# Reshaping a nanobody interface against DBW60_04635

The target is the bacterial UPF0301 protein DBW60_04635.

Target sequence: MKNLTNQIIIAMPHMQDDRFKKSVVLIFEHNMNGATGLIINKEIEKNISSKIINNLNENNDLEINSQIPMYFGGPLASERGLILHNSKGLAKDSIKIANELFLSSHINSIVKAEYMDKCNYKFMLGYAGWSSKQLDSEIENGDWIMQEAYSDFIFNKSGKQMWELAISSLGIEISDISTQGGIS

Starting nanobody, numbered sequentially: EVQLVESGGGVVQPGGSLRLSCAASGFSIQLYLMYWYRQAAGIERELIASIDTFGITKYVDSVKGRFTISRDNSENTMYLQMNSLRAEDTGLYYCARLRGDSGSPDGEHLYWGQGTLVTVSS

Modelled complex:
Amino acid sequence: MKNLTNQIIIAMPHMQDDRFKKSVVLIFEHNMNGATGLIINKEIEKNISSKIINNLNENNDLEINSQIPMYFGGPLASERGLILHNSKGLAKDSIKIANELFLSSHINSIVKAEYMDKCNYKFMLGYAGWSSKQLDSEIENGDWIMQEAYSDFIFNKSGKQMWELAISSLGIEISDISTQGGIS
Amino acid sequence: EVQLVESGGGVVQPGGSLRLSCAASGFSIQLYLMYWYRQAAGIERELIASIDTFGITKYVDSVKGRFTISRDNSENTMYLQMNSLRAEDTGLYYCARLRGDSGSPDGEHLYWGQGTLVTVSS
């Protein structure tokens, strides 16, 4: 049984679950009780994220730019926010995932990140969860492929292209001819 | 392994104070939505307070202004400071963590501690 904590998993092209089609997920907990992760490549629509940020600013006396993108981390706990970032000094209590890759729960870190040189971040809302051994079974059934998490990939690829690049980097062929159903 | 262990319960007079602790292991408390529930005799467990990943707190009306939920991320521990205690606050107090299973038809579930007893009596 592979421990997937601090790894990414990539949805295989045959994934039928609409919630996870073409998703790239960072797993931050994987144990006997189950797994928890963040979808890192699905941006929330701007109108929705602007309203969420405005409400957060009003309720917490913050000045987060309402135009920053937010990401759909998963279908659960829509009020749960986390910040995925690459700056060790951005927030106390940041949890290290990999080199230059951290999770933070301090909402004011977003304001600080806008003014820090060379700080990359994703503002995540919600998360994905798996029951005991469920993720393990999905891996064994070929629904996901595991890959090492690294900061440059996560922060320097557009959400629309991240899945395609992840699939391509694993040597899985996705050709226009194959996706169009023909070989001639 | 996810574990939650409550402590700090006891017997206190009306108007008194107690501080409950919830020591967590197997996960980082700051990454999850955390809750306090209580259960009085003959009643189902009721949510009384929550703290989200950003530290934003919510309370039911019956405890608002008297109870304060907090956490210490370095100690991986959540707290419930209970002031101005009343006889109606008597019960078992549980901490809980959202378990969530996005792939399960059963939906969201909670991990529970074993509870700590609070008795408010003269």
């Amino acid at each position: 049984m592979k421990n997937l904590t601090n790894q990414i998993i990539i949805a295989m092209p045959h994934m039928q679950d609409d919630r996870f089609k073409k998703s790239v997920v960072l797993i931050f907990e994987h144990n006997m009780n189950g797994a928890t992760g963040l979808i890192i490549n699905k941006e929330i629509e701007k109108n929705i994220s602007s309203k969420i940020i405005n409400n957060l600013n009003e309720n917490n006396d913050l000045e987060i730019n309402s135009q920053i993108p937010m990401y759909f981390g998963g279908p659960l706990a829509s009020e749960r926010g986390l910040i995925l970032h690459n700056s060790k000094g951005l927030a106390k209590d940041s949890i290290k995932i990999a080199n230059e890759l951290f999770l933070s729960s301090h909402i004011n870190s977003i304001v600080k990140a806008e003014y820090m040189d060379k700080c990359n971040y994703k503002f995540m809302l919600g998360y994905a969860g798996w029951s005991s051994k469920q993720l393990d079974s999905e891996i064994e059934n070929g629904d996901w492929i595991m890959q090492e998490a690294y900061s440059d990939f996560i922060f320097n690829k557009s959400g629309k292209q991240m899945w395609e690049l992840a699939i391509s980097s694993l040597g899985i062929e996705i050709s226009d001819i194959s996706t169009q159903g023909g070989i001639s | 392994e996810v574990q939650l262990v409550e402590s700090g319960g006891g017997v206190v007079q009306p108007g008194g104070s107690l501080r409950l602790s919830c020591a967590a292991s197997g996960f980082s408390i700051q990454l999850y939505l955390m809750y306090w529930y209580r259960q009085a005799a003959g009643i189902e467990r009721e949510l009384i307070a929550s703290i989200d990943t950003f530290g934003i707190t919510k309370y039911v009306d019956s405890v608002k202004g008297r109870f304060t939920i907090s956490r210490d991320n370095s100690e991986n521990t959540m707290y419930l400071q209970m002031n101005s205690l009343r006889a109606e606050d008597t019960g078992l107090y549980y901490c809980a963590r959202l378990r969530g299973d996005s792939g399960s038809p059963d939906g969201e579930h909670l991990y529970w501690g074993q509870g700590t007893l609070v008795t408010v009596s003269s």

All structures and outcomes here are computed predictions, and none has been measured.

## The CDR1 and CDR2 aromatics

If I introduce G26P and Y32L into the nanobody, does predicted binding go down? Yes, it drops. In the starting design, binder Tyr32 lies against target Phe28 and Thr36 and hydrogen-bonds to Glu29 and Thr36, while binder Gly26 only grazes target Asn31. Leucine cannot make those bonds, but the variant has no reliable modelled placement, so the cause is uncertain.

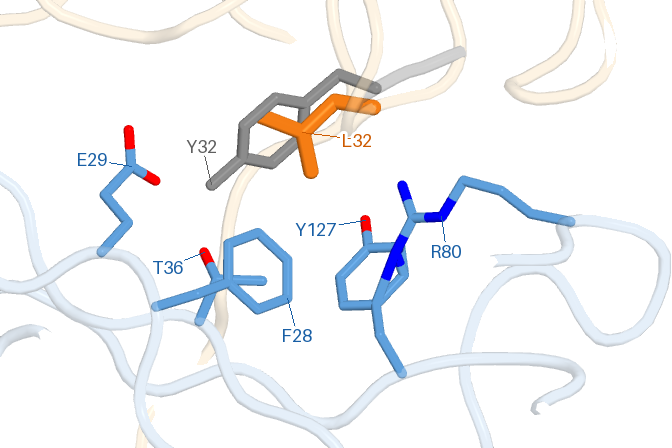
Y32L near target Phe28, Glu29 and Thr36, with the old side chain gray, the new one orange and target residues blue. Dashes in these pictures mark polar contacts in a single prediction; the text follows the consensus of the predictions, so the two can differ.

True or false: the F54W variant is predicted to bind less tightly than the running best. False; binding is roughly equal. Both rings rest against target Gly81, Ile107 and Phe123, although tryptophan gives up Ile83 and Ser105. This greasy patch seems to accept either aromatic, and the starting design remains the running best.

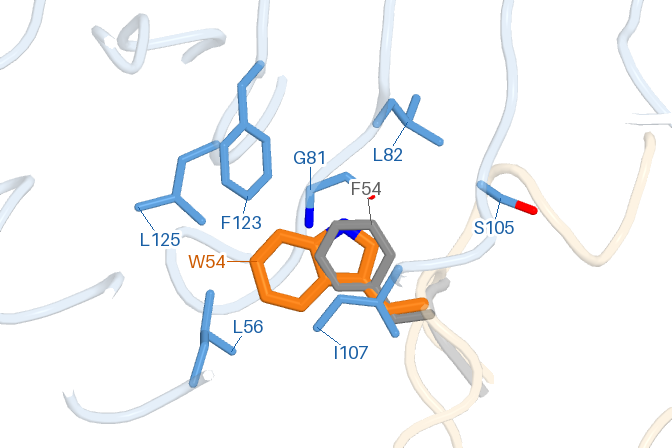
F54W beside target Gly81, Ile107 and Phe123.

## CDR3 and its neighboring loops

Does the S102H variant bind less well than the running best in the model? No, it binds better. Histidine keeps serine's hydrogen bonds to target Arg19 and Gly129 and its contacts with Phe20 and Pro75, while also reaching Leu76 and Trp130. The ring probably fills space that serine leaves empty. S102H carries forward.

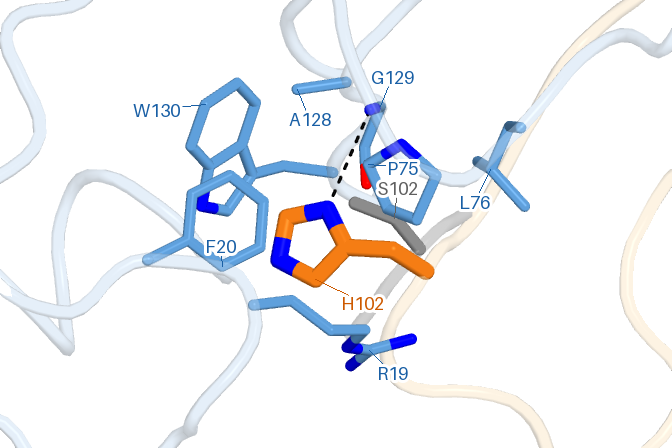
S102H among target Phe20, Pro75, Leu76 and Trp130.

So if I introduce Y32K and L33F, does predicted binding go down? Yes, it drops sharply, and the model cannot settle on a bound arrangement. Binder Leu33 has no consistent contact to lose, so replacing the broad Tyr32 ring with a flexible, charged chain is a plausible cause, though added bulk at position 33 could also matter.

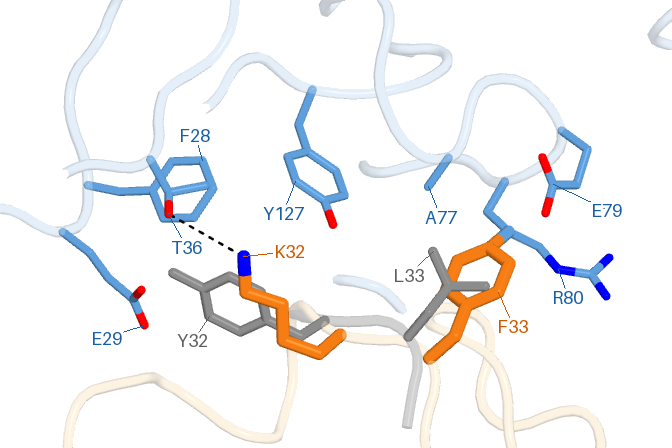
Y32K and L33F near target Phe28, Glu29, Arg80 and Tyr127.

True or false: the variant with G100P and G103R is expected to bind less tightly than the running best. False; it binds more tightly. Both glycines only skim the target. Binder Pro100 now meets target Thr36, Leu76 and Tyr127, while binder Arg103 lies along target Gln134 and forms a salt bridge with Glu138. Nonpolar contact, charge pairing and a stiffer loop may all contribute, and both mutations stay.

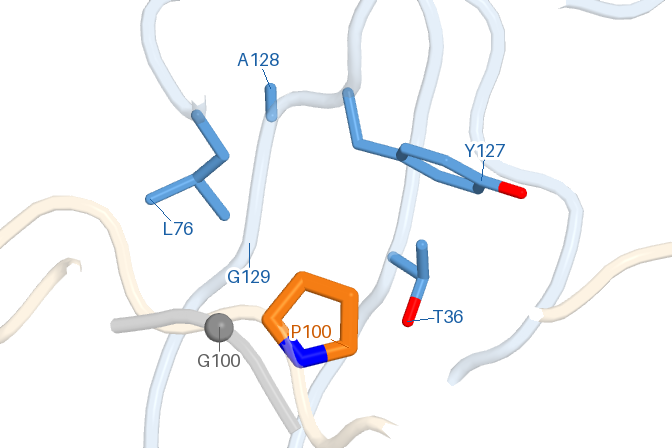
G100P beside target Thr36, Leu76 and Tyr127.

Does the variant with Y32W, L33P and F54W bind less well in the model? No, it binds better. Binder Trp32 loses tyrosine's hydrogen bonds but spreads across target Phe28, Glu29, Thr36 and Tyr127. Binder Pro33 touches target Tyr127, where leucine touched Arg80. Binder Trp54 adds target Leu56, Arg80 and Leu125, plus a hydrogen bond to the Gly81 backbone. F54W alone made little difference earlier, which suggests a role for the CDR1 pair, but the background has changed. All three carry forward.

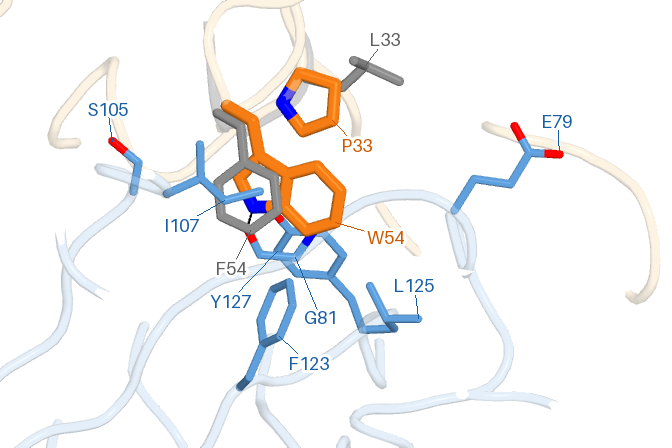
F54W and L33P with target Gly81, Ile107, Phe123 and Tyr127.

If I introduce D101W and Y111S, does predicted binding go down? Yes, it falls steeply. In the running best, binder Asp101 touches target Ser131, and binder Tyr111 leans on target Asn33. Tryptophan may crowd the loop and serine may be too short, but the variant yields no dependable complex in which to check.

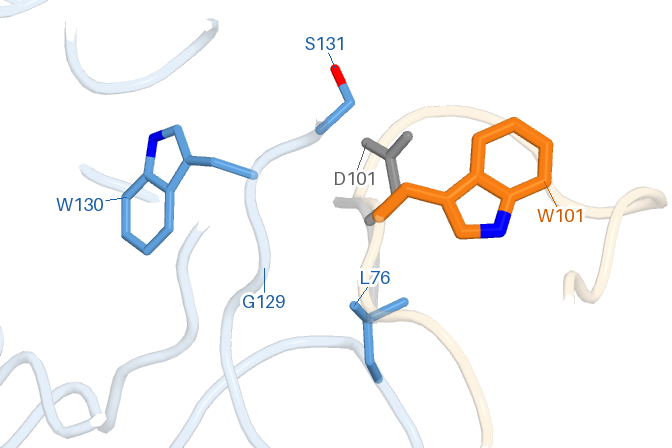
D101W near target Leu76, Trp130 and Ser131.

## Around target Glu29, Glu79 and Arg80

True or false: combining S28T, P33L and R97Y weakens predicted binding. True, and by a wide margin. Binder Tyr97 trades arginine's salt bridge with target Glu29 for a hydrogen bond to Asn33. Binder Leu33 meets target Arg80 instead of Tyr127, while binder Thr28 keeps target Ile95 and adds a backbone hydrogen bond to Glu29. The lost charge pair is a likely cost, though it is not isolated here.

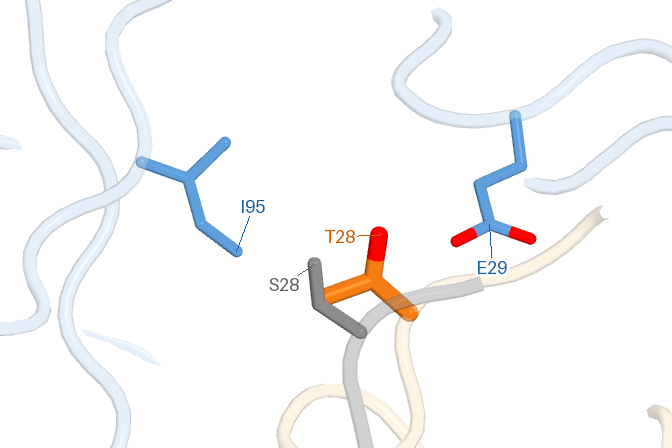
S28T beside target Glu29 and Ile95.

Does the variant with W54F and L98D bind less well in the model? No, it binds better. Binder Leu98 merely brushes target Ala77, whereas aspartate forms a salt bridge with target Arg80. Binder Phe54 retreats to target Gly81, Ile107 and Phe123, and binder Pro33, Tyr35 and Asp52 all gain contact with target Glu79. The new polar network may outweigh the reduced packing. Both mutations join the running best.

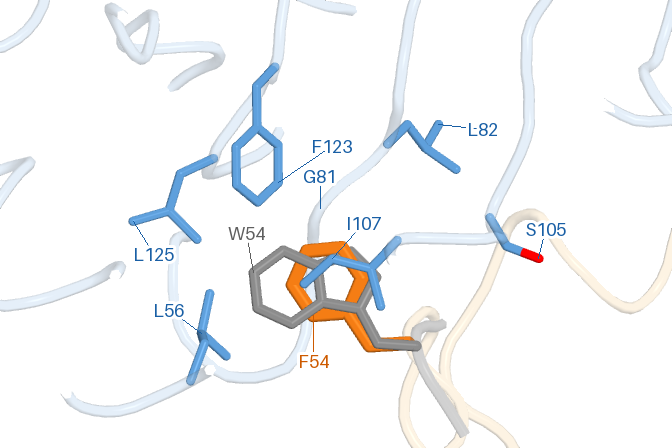
W54F among target Gly81, Ile107 and Phe123.

So if I introduce P33G and Y111R, does predicted binding go down? Yes, it drops heavily. Binder Pro33 sits against target Glu79 and Arg80, but glycine keeps only a faint touch on Arg80, and binder Tyr35, Asp52 and Thr53 lose interactions with that glutamate. Binder Arg111 also lets go of target Asn33. Either a looser CDR1 or the missing tyrosine could be responsible.

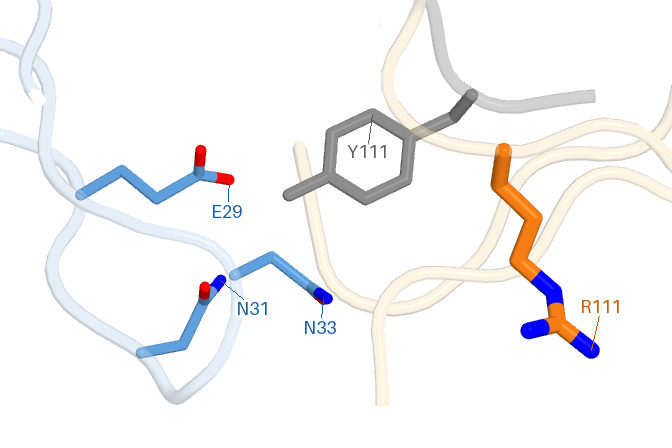
Y111R near target Glu29, Asn31 and Asn33.

True or false: the variant with D52N and D101K is predicted to bind less tightly than the running best. True, it binds less tightly. Binder Asn52 still touches target Glu79, and position 101 stays peripheral. Elsewhere, binder Tyr35 loses its hydrogen bond to target Glu79, and binder His102 slips off target Pro75 and Leu76. Changing these charges may unsettle neighboring residues.

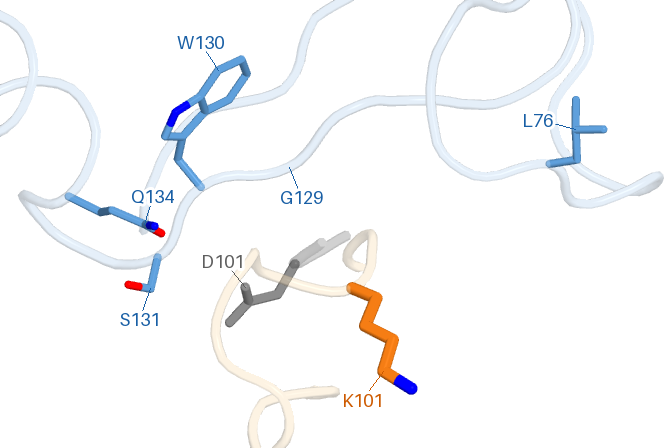
D101K near target Gly129, Ser131 and Gln134.

## CDR1 against the target's strands

Does the S28L variant bind less well in the model? Yes, far less well. Both side chains touch target Ile95, but with leucine present, the side chain of binder Gln30 loses its hydrogen bonds to target Asp93 and Ser105, and its backbone bonds to Ser105 instead. The extra bulk probably shifts the loop.

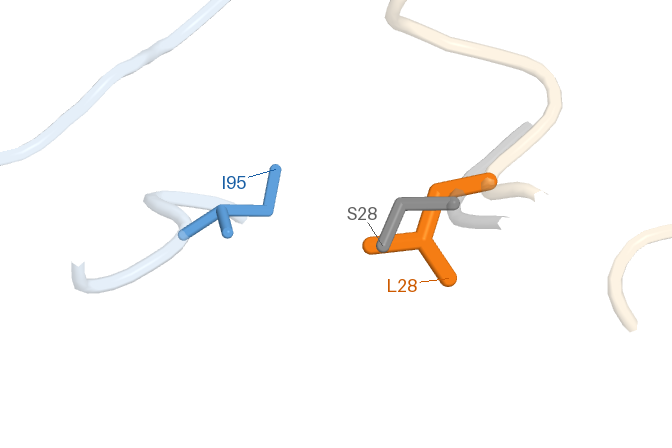
S28L beside target Ile95.

If I introduce W32H, R103Y and Y111R, does predicted binding go down? Yes, by a lot. Binder His32 hydrogen-bonds to target Glu29 and touches Thr36, but lacks tryptophan's contact with Phe28. Binder Tyr103 reduces the salt bridge with target Glu138 to a hydrogen bond, and binder Arg111 again leaves target Asn33. The new bonds apparently cannot offset these combined losses.

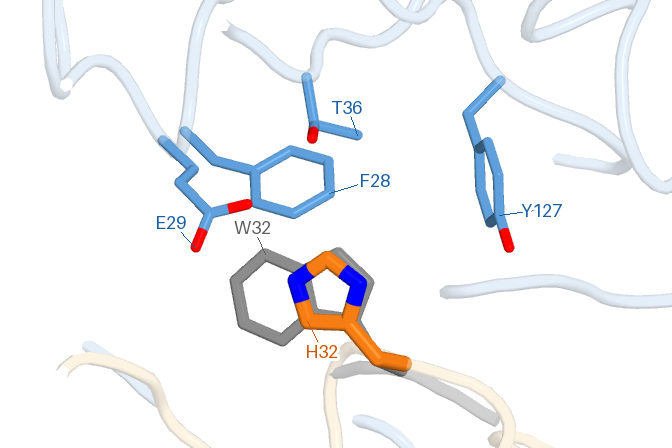
W32H near target Phe28, Glu29 and Thr36.

True or false: the variant with L31F and D98E is expected to bind less tightly. True, much less tightly. Binder Phe31 reaches target Leu103, Ser104 and Ser105, but gives up leucine's contact with Phe28 and its backbone bond to Tyr127. Binder Glu98 hydrogen-bonds to target Tyr127 instead of pairing with Arg80. Both mutations preserve chemical character, so size and reach probably matter.

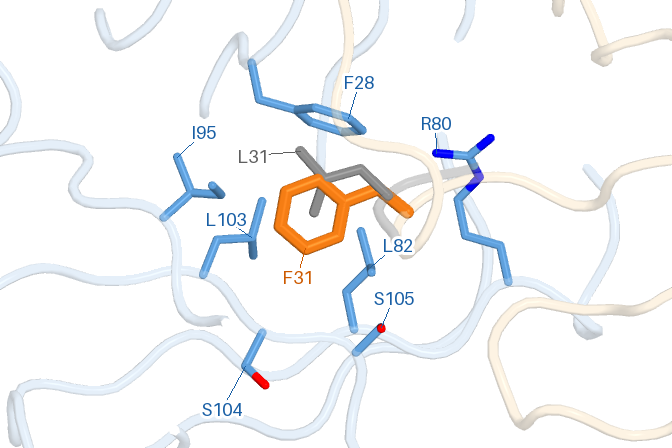
L31F among target Phe28, Leu82, Ile95 and Leu103.

## The CDR3 tip and CDR2

Does the variant with R99N and H102Y bind less well in the model? Yes, far less well. Binder position 99 hardly engages target Asn33 either way. Binder Tyr102 gains a hydrogen bond to target Glu138, but loses histidine's packing with Pro75 and Gly129 and its side-chain bond to the Gly129 backbone. Histidine probably fits this pocket better, although R99N may contribute.

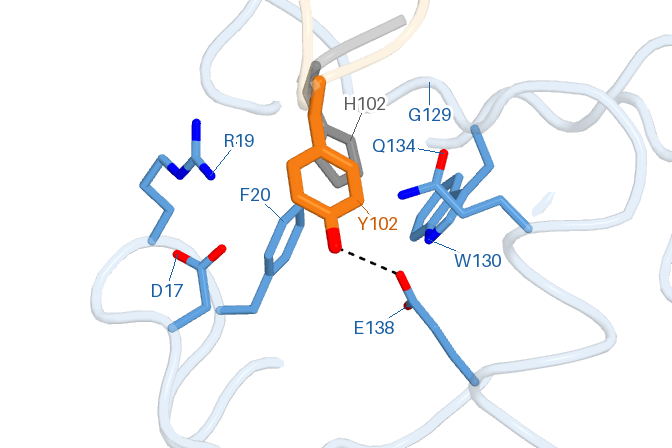
H102Y near target Phe20, Gly129, Trp130 and Glu138.

So if I introduce D52Y, does predicted binding go down? No, it holds steady. Tyrosine touches target Glu79 just as aspartate does, suggesting that a negative charge is dispensable here. Binder Trp32 gains a hydrogen bond to target Thr36, while binder Arg71 loses one to target Ser105. The running best keeps Asp52.

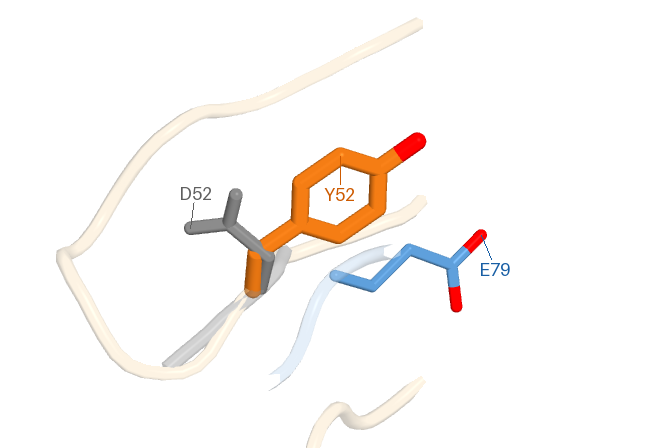
D52Y beside target Glu79.

## The whole interface

The best design overall carries Y32W, L33P, L98D, G100P, S102H and G103R, and is predicted to bind far better than the start.

Its sequence: EVQLVESGGGVVQPGGSLRLSCAASGFSIQLWPMYWYRQAAGIERELIASIDTFGITKYVDSVKGRFTISRDNSENTMYLQMNSLRAEDTGLYYCARDRPDHRSPDGEHLYWGQGTLVTVSS

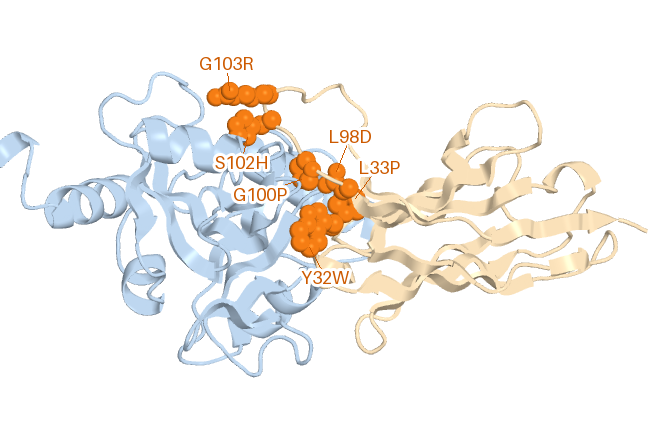
The final complex, with the target pale blue, the binder pale orange and side chains that differ from the start as orange spheres.

In CDR1, the predictions favor a small residue at 28, a hydrogen-bonding Gln30, Leu31 and a large aromatic at 32 against target Phe28, and a proline at 33. In CDR2, phenylalanine or tryptophan at 54 covers target Ile107 and Phe123, while binder position 52 accepts aspartate or tyrosine.

In CDR3, they favor matched charges: binder Arg97, Asp98 and Arg103 opposite target Glu29, Arg80 and Glu138, respectively. They also favor binder His102 in the pocket by target Gly129 and Trp130, with binder Pro100 and Tyr111 retained.

The predictions argue against added bulk at binder positions 28, 31 and 102, losing the large rings at 32 and 111, and disturbing the salt bridges. Apart from position 28, these warnings rest on combined mutations, so each residue's share remains uncertain.